Shaping a nanobody against bleomycin resistance protein

A tryptophan on one strand of bleomycin resistance protein offers a binder a broad, flat ring to lean against, with an aspartate and a glutamate on either side of it in the sequence.

The target sequence is: MRFKAGLVVPVLRVFDLVKAHEFYVGYLGFTVDWEHRFDGEGPVYQQVSRGSLVLHLSEHHGDGTPGTLVYVYAKGVRDLHAELAGKDYPYLNPGIGPSAGAESGGACLELRDPFGNTLRIDERED

The starting nanobody is: QVQLQESGGGLVQAGGSLRLSCAASGRDFDISGMGWFRQAPGKEREFVAAILWIFDAKYDADSVKGRFAISRDNAKNTVYLQMNSLKPEDTAVYYCAAASPAKPFNTLAGYAYWGQGTQVTVSS

Structure prediction before any mutation:
């Protein structure tokens, strides 16, 4: 059987679920899909998503490295930027820059969470 | 493609038990788990329970917590819903469903494949 990958999900290290939810859910509009604690106690492991963008947020030591950058090909980056500008999130006011694909004329938005993880959301045609 | 077939429904007196089975056939490696929903006459289909392949994580709706238990066979062909201490308000058609990734496990949109349903009737 040929190797075939399915959905790829980045696992991001977080240190404070309240701050994580303020950023990912309140600010970025992600939905918490599920949450798991091994044995009902201890560190949390969550899946969050917005559309096809799926992340795991982990309090577990050894899951992910703080400062991870996730590169996301997207559409509607200017609309997202406008949405974020209308929110009361006091720790971030991101600017918008040119896409890495200069021929496309698209926009790019970098969003840094409270733990140093970065989403680089780059507008691509097709 | 995945095809789902429920069984084990029927008529039972309040306080009784039933065990529902959901047999899955076909393949789709993107499926992330399985769940049970139910629909009473004139009501919307509502979440009952789910089991996700990751960590074997199990979830129950508050209305059935402590009374229903979801499980799966190690062969991974069949998922079960053990229903204990049944009440007349549990009367509904019960549907098995296969979960999509990237969606909440407790919403209809979280599921890509659905069974035909099996009737559970709880008499007083």
């Amino acid at each position: 059987m040929r190797f075939k990958a399915g959905l790829v999900v980045p696992v991001l290290r977080v240190f404070d679920l309240v701050k994580a939810h303020e950023f990912y859910v309140g600010y970025l509009g992600f939905t918490v899909d599920w949450e798991h604690r091994f044995d009902g106690e201890g560190p949390v492991y969550q899946q969050v998503s917005r559309g096809s963008l799926v992340l795991h947020l982990s309090e577990h030591h050894g899951d992910g490295t703080p400062g991870t950058l996730v590169y996301v090909y997207a559409k509607g980056v200017r609309d997202l930027h406008a949405e974020l500008a209308g929110k009361d999130y006091p720790y971030l006011n991101p600017g918008i820059g040119p896409s890495a694909g200069a021929e496309s004329g698209g926009a790019c938005l970098e969003l840094r969470d409270p733990f140093g993880n970065t989403l680089r959301i780059d507008e691509r045609e097709d | 493609q995945v095809q789902l077939q429920e069984s084990g429904g029927g008529l039972v007196q309040a306080g009784g038990s039933l065990r529902l089975s959901c047999a899955a056939s076909g393949r789709d490696f993107d499926i992330s788990g399985m769940g049970w929903f139910r629909q009473a006459p004139g009501k919307e289909r509502e979440f009952v329970a789910a089991i996700l392949w990751i960590f074997d994580a199990k979830y129950d709706a508050d209305s059935v917590k402590g009374r229903f238990a979801i499980s799966r066979d190690n062969a991974k062909n069949t998922v079960y819903l053990q229903m204990n201490s049944l009440k007349p308000e549990d009367t509904a058609v019960y549907y098995c469903a296969a979960a999509s990734p990237a969606k909440p496990f407790n919403t209809l949109a979280g599921y890509a494949y659905w069974g035909q349903g099996t009737q559970v009737t709880v008499s007083s």

Residues are numbered sequentially along each chain, not by an antibody scheme. Every structure here is a computational prediction, and every outcome is calculated from the modelled interface rather than measured.

At the outset, the binder's L52, I54 and F55 in CDR2 and F105 in CDR3 surround that tryptophan, the target's W34. Each mutant is made from the working design, the best so far, and compared with it.

The first mutant carries I54M, at a CDR2 isoleucine that rests against the target's W34. It is a far poorer predicted binder, and the working design stays. No reliable pose emerges, so there are no new contacts to read. Methionine is also hydrophobic, but it may be too long and flexible to replace a compact, branched side chain here.

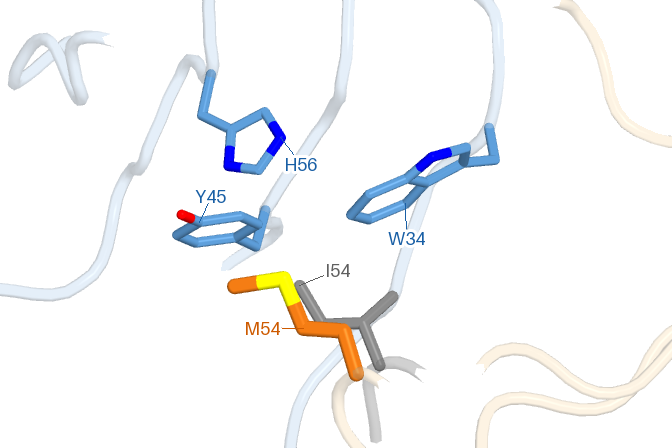
I54M near the target's W34, Y45 and H56, with the old side chain gray, the new one orange and target residues blue. In every panel, a dashed line is a polar contact in that particular model; the text goes by what most predictions agree on, which may be fewer bonds.

P104K replaces a CDR3 proline lying against the target's D33. This mutant is a better predicted binder and becomes the working design. The lysine only brushes the target's T31, V32 and D33, but its neighbours shift: the binder's K103 now meets D33 and hydrogen bonds to the G51 backbone, while the A102 backbone switches its bond from the target's S49 to Q47. The binder's A57 loses touch with H36. A freer loop and a positive charge near the aspartate may both help.

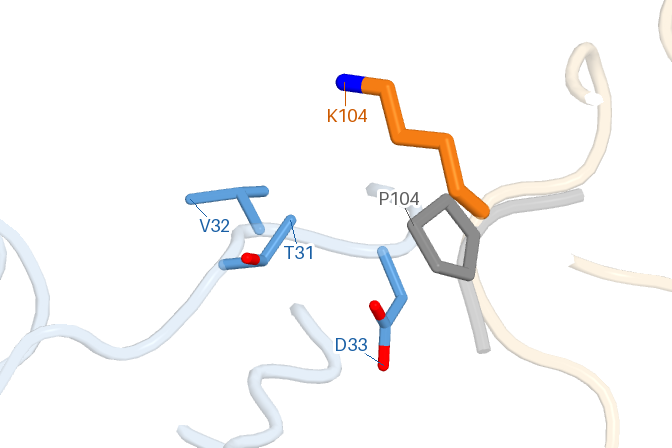
P104K beside the target's T31, V32 and D33.

K104H changes that same lysine, with its light contacts to the target's T31, V32 and D33. The result is a much poorer predicted binder and is set aside. Histidine still grazes T31 and D33, so the contacts hardly explain the drop, though a shorter, mostly uncharged side chain may suit this acidic spot less well.

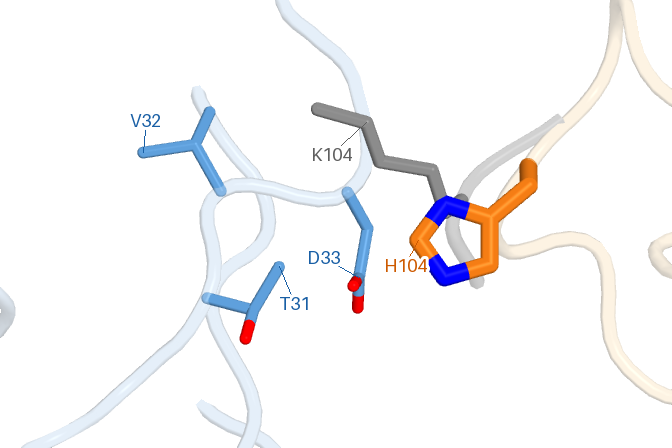
K104H beside the target's T31, V32 and D33.

The next mutant combines K104R, F105Y and T107S in CDR3. The lysine skims the target's T31 to D33, the phenylalanine lies on W34, and the threonine makes no lasting contact. It is a comparable predicted binder, and none of the three is kept. R104 and Y105 each form a backbone hydrogen bond with D33, Y105 stays on W34, and the binder's A57 returns to H36. Added hydrogen bonds need not bring a net gain.

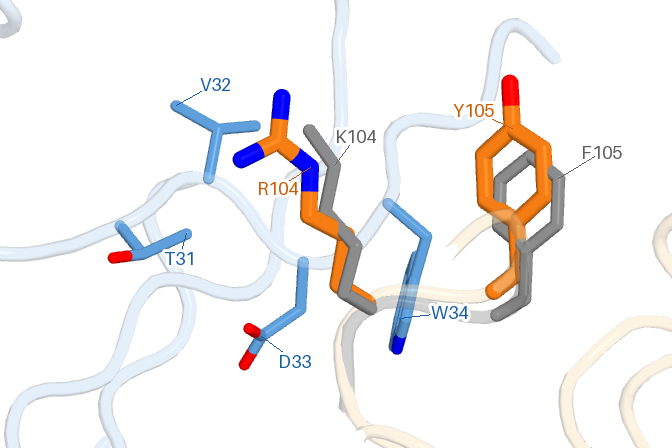
K104R and F105Y along the target's T31, V32, D33 and W34.

A102G removes the methyl group from a CDR3 residue whose backbone bonds to the target's Q47. This is a better predicted binder, so G102 joins K104 in the working design. Glycine sits lightly near the target's L7, D33, Q47, S49 and V54. The binder's K103 takes over the backbone bond to Q47, giving up D33 and G51, and A57 regains H36. Glycine's small size and flexibility probably let the loop settle more comfortably.

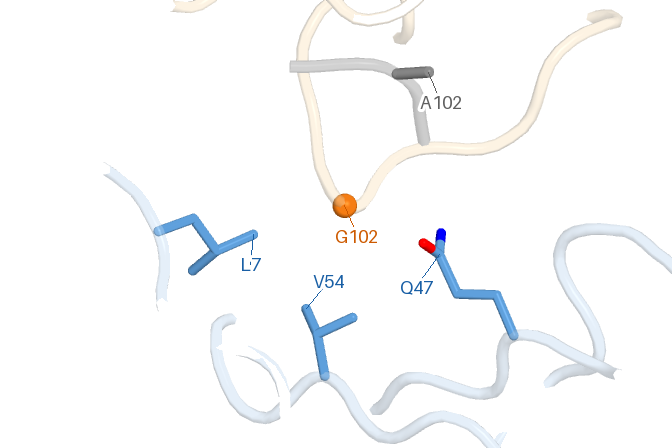
A102G near the target's L7, Q47 and V54, with the old binder laid onto the new pose.

L52K, F55M and F105N arrive together. The leucine and F105 contact the target's W34, while F55 nestles among H36, F38 and Y45. The mutant is a far poorer predicted binder and is dropped. It has no dependable pose. No single substitution can be blamed, but together they remove much of the nonpolar surface that faces the target's rings.

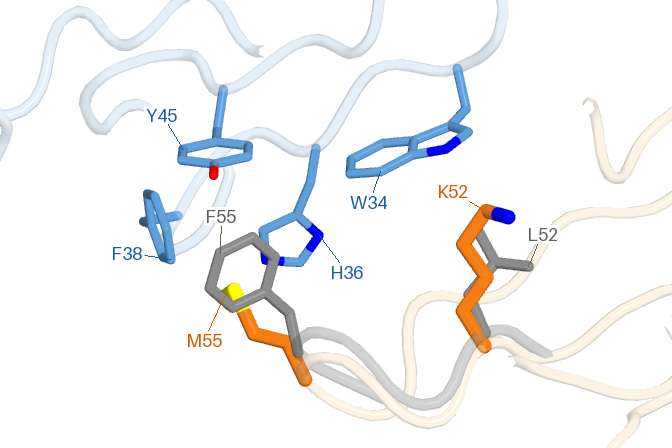
F55M and L52K near the target's W34, H36, F38 and Y45, with the mutant laid onto the earlier design's pose.

Another mutant combines A57S, Y59H and F105P. In CDR2, the alanine touches the target's H36 and the tyrosine bonds to the E35 backbone, while F105 lies on W34. This one is a better predicted binder, and all three substitutions are carried forward. S57 adds a hydrogen bond to H36, and both H59 and P105 rest on W34. Elsewhere in the binder, P101 meets the target's L7, the G102 backbone bonds to Q47, and K104 forms a salt bridge with D33. Proline may hold CDR3 in a favorable shape, although the credit belongs to the set.

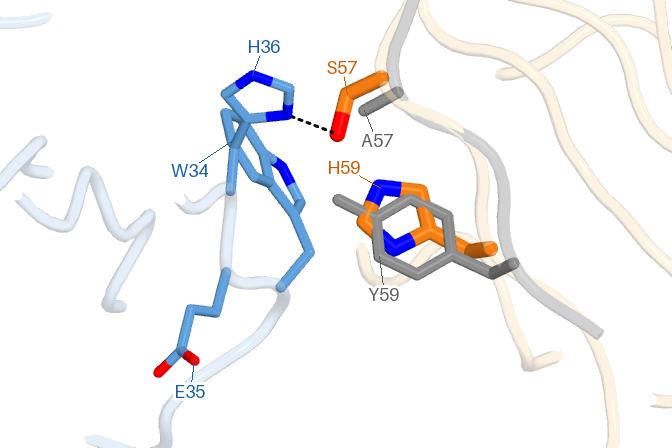
Y59H and A57S beside the target's W34, E35 and H36.

D30S alters a CDR1 aspartate that only grazes the target's G6. The mutant is an equivalent predicted binder and is not adopted. Serine makes no persistent contact, which suggests that this peripheral position contributes little.

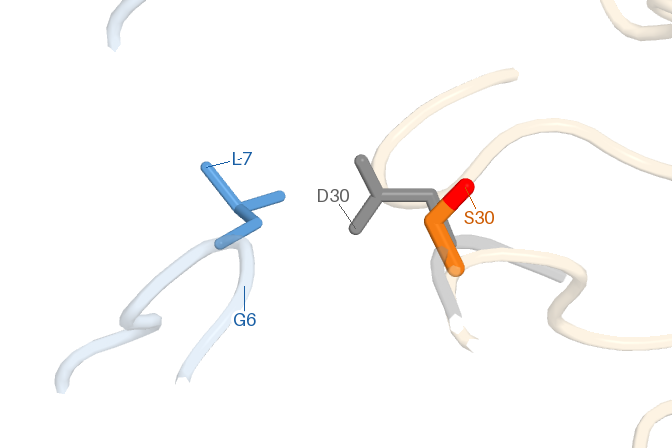
D30S near the target's G6 and L7.

P105L replaces the binder's new proline, which sits on the target's W34. A much poorer predicted binder results, and the proline stays. Leucine still reaches W34, but the binder's P101 leaves L7, and G102 and K103 both lose their backbone bonds to Q47. In this version of the loop, proline seems to matter for positioning its neighbours as well as for covering the ring.

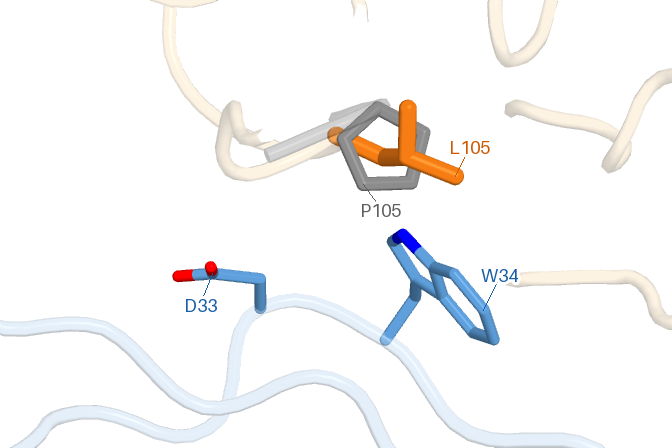
P105L beside the target's D33 and W34.

R27K, D30Q and G102P come next. The CDR1 arginine has no regular target contact, the aspartate skims the target's G6, and the glycine backbone bonds to Q47. The combination is a poorer predicted binder and is discarded. K27 stays clear of the target, Q30 brushes K4 and G6, and P102 brushes W34 and Q47 without the bond. The binder's K103 picks up S49 and the G51 backbone, but F29 leaves K4 and G6, and H59 leaves W34. Proline, rigid and lacking a backbone NH, is a plausible cause, though it is not tested alone.

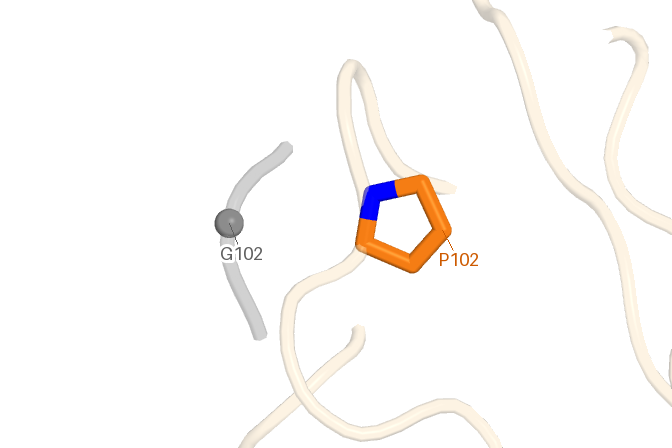
G102P, with the old binder laid onto the new pose and no target residue close enough to be drawn.

F29W enlarges a CDR1 ring that lies against the target's K4 and G6. It is neither a better nor a poorer predicted binder, so F29 remains. Tryptophan contacts A5 and G6 instead, apparently trading one patch of the target's loop for another.

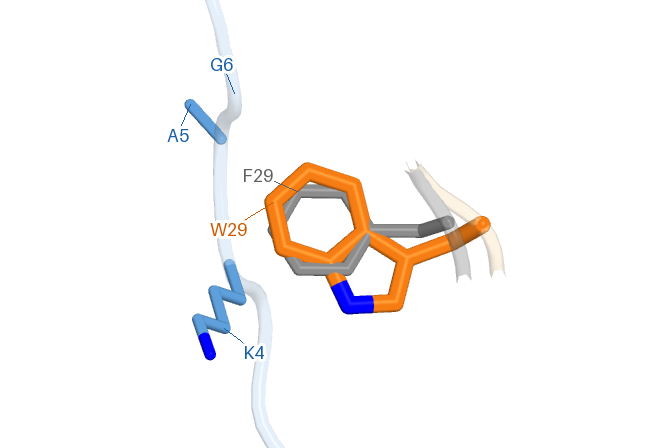
F29W beside the target's K4, A5 and G6.

F55L changes the binder's ring that sits among the target's H36, F38 and Y45. This mutant is a poorer predicted binder and is not kept. Leucine reaches the same residues, so the loss probably lies in the quality of the fit, with a flat aromatic face suiting these rings better.

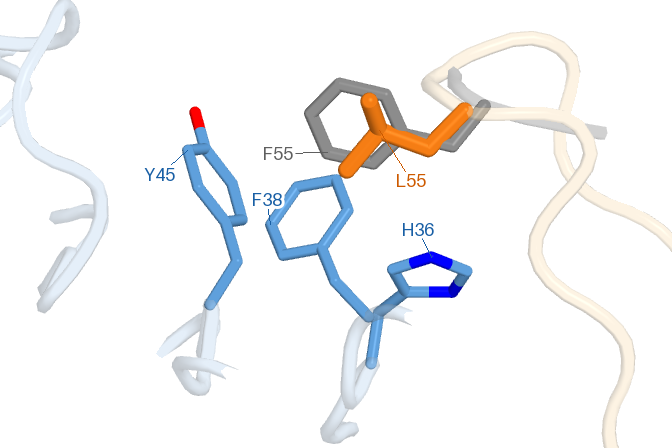
F55L among the target's H36, F38 and Y45.

With L52Q, the substitution falls on a binder leucine pressed against the target's W34. The outcome is a poorer predicted binder, and leucine is retained. Glutamine keeps the contact, but burying its polar amide against the ring likely costs more than it returns.

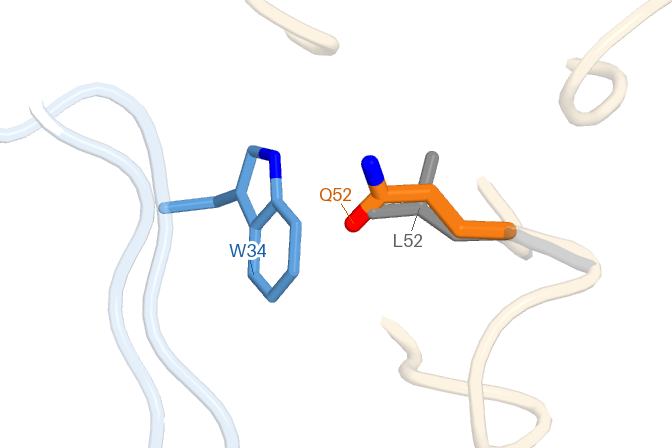
L52Q beside the target's W34.

S57T adds a methyl group to the binder serine that touches and hydrogen bonds to the target's H36. It is a poorer predicted binder, leaving the working design unchanged. Threonine loses the bond and only skirts W34, E35 and H36. Its branch may keep the hydroxyl from lining up with the histidine.

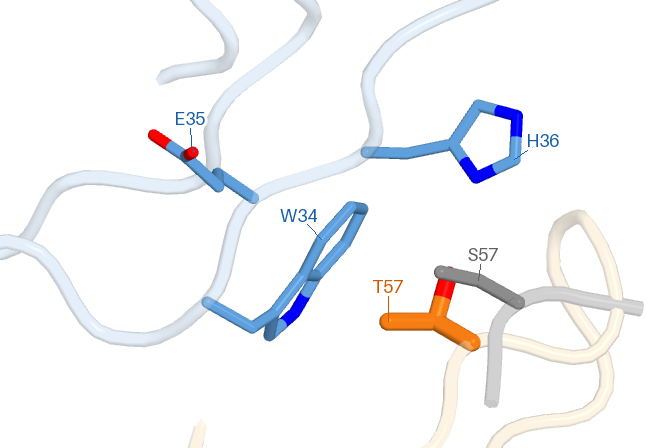
S57T beside the target's W34, E35 and H36.

D30S, S57A and K104R are then combined. The aspartate grazes the target's G6 and the serine bonds to H36, while the lysine hydrogen bonds to T31 and the V32 backbone and forms the salt bridge with D33. This mutant is a poorer predicted binder and is set aside. S30 has no stable contact, A57 touches H36 without bonding, and R104 lies on T31 and D33 with none of the lysine's polar links. Since D30S alone changes little, the other two substitutions are the likelier causes.

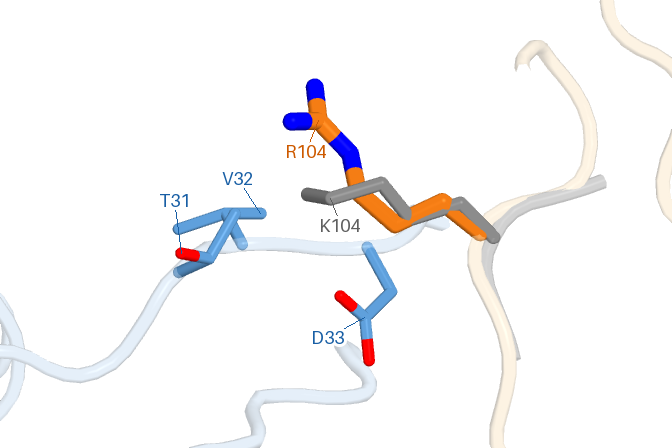
K104R beside the target's T31, V32 and D33.

The best design overall carries A57S, Y59H, A102G, P104K and F105P. It is a far better predicted binder than the starting nanobody, and its interface is modelled with confidence.

Its sequence is: QVQLQESGGGLVQAGGSLRLSCAASGRDFDISGMGWFRQAPGKEREFVAAILWIFDSKHDADSVKGRFAISRDNAKNTVYLQMNSLKPEDTAVYYCAAASPGKKPNTLAGYAYWGQGTQVTVSS

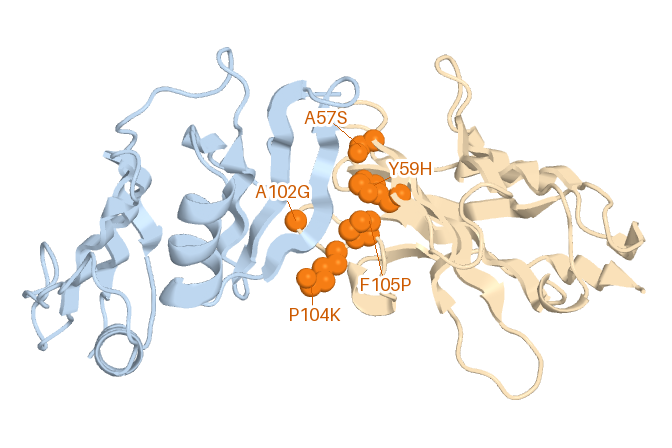
The final complex, with the target pale blue, the binder pale orange and side chains that differ from the start as orange spheres.

The predictions favor a binder that covers the target's W34 with close-fitting side chains: leucine at 52 and isoleucine at 54, joined by H59 and P105. Binder position 55 does best with an aromatic ring against the target's H36, F38 and Y45, and position 57 with a small hydroxyl that can bond to H36. In CDR3, the models favor glycine at 102 and proline at 105, in a loop whose backbone bonds to the target's Q47, and lysine at 104 to pair with D33. CDR1 positions 29 and 30 are more forgiving.

The predictions argue against a polar side chain at 52, methionine at 54, leucine at 55 or 105, branching at 57, histidine at 104 and, less certainly, proline at 102. Several of these look conservative and even keep their neighbours on the target, so exact shape and loop geometry appear to count as much as the general class of side chain.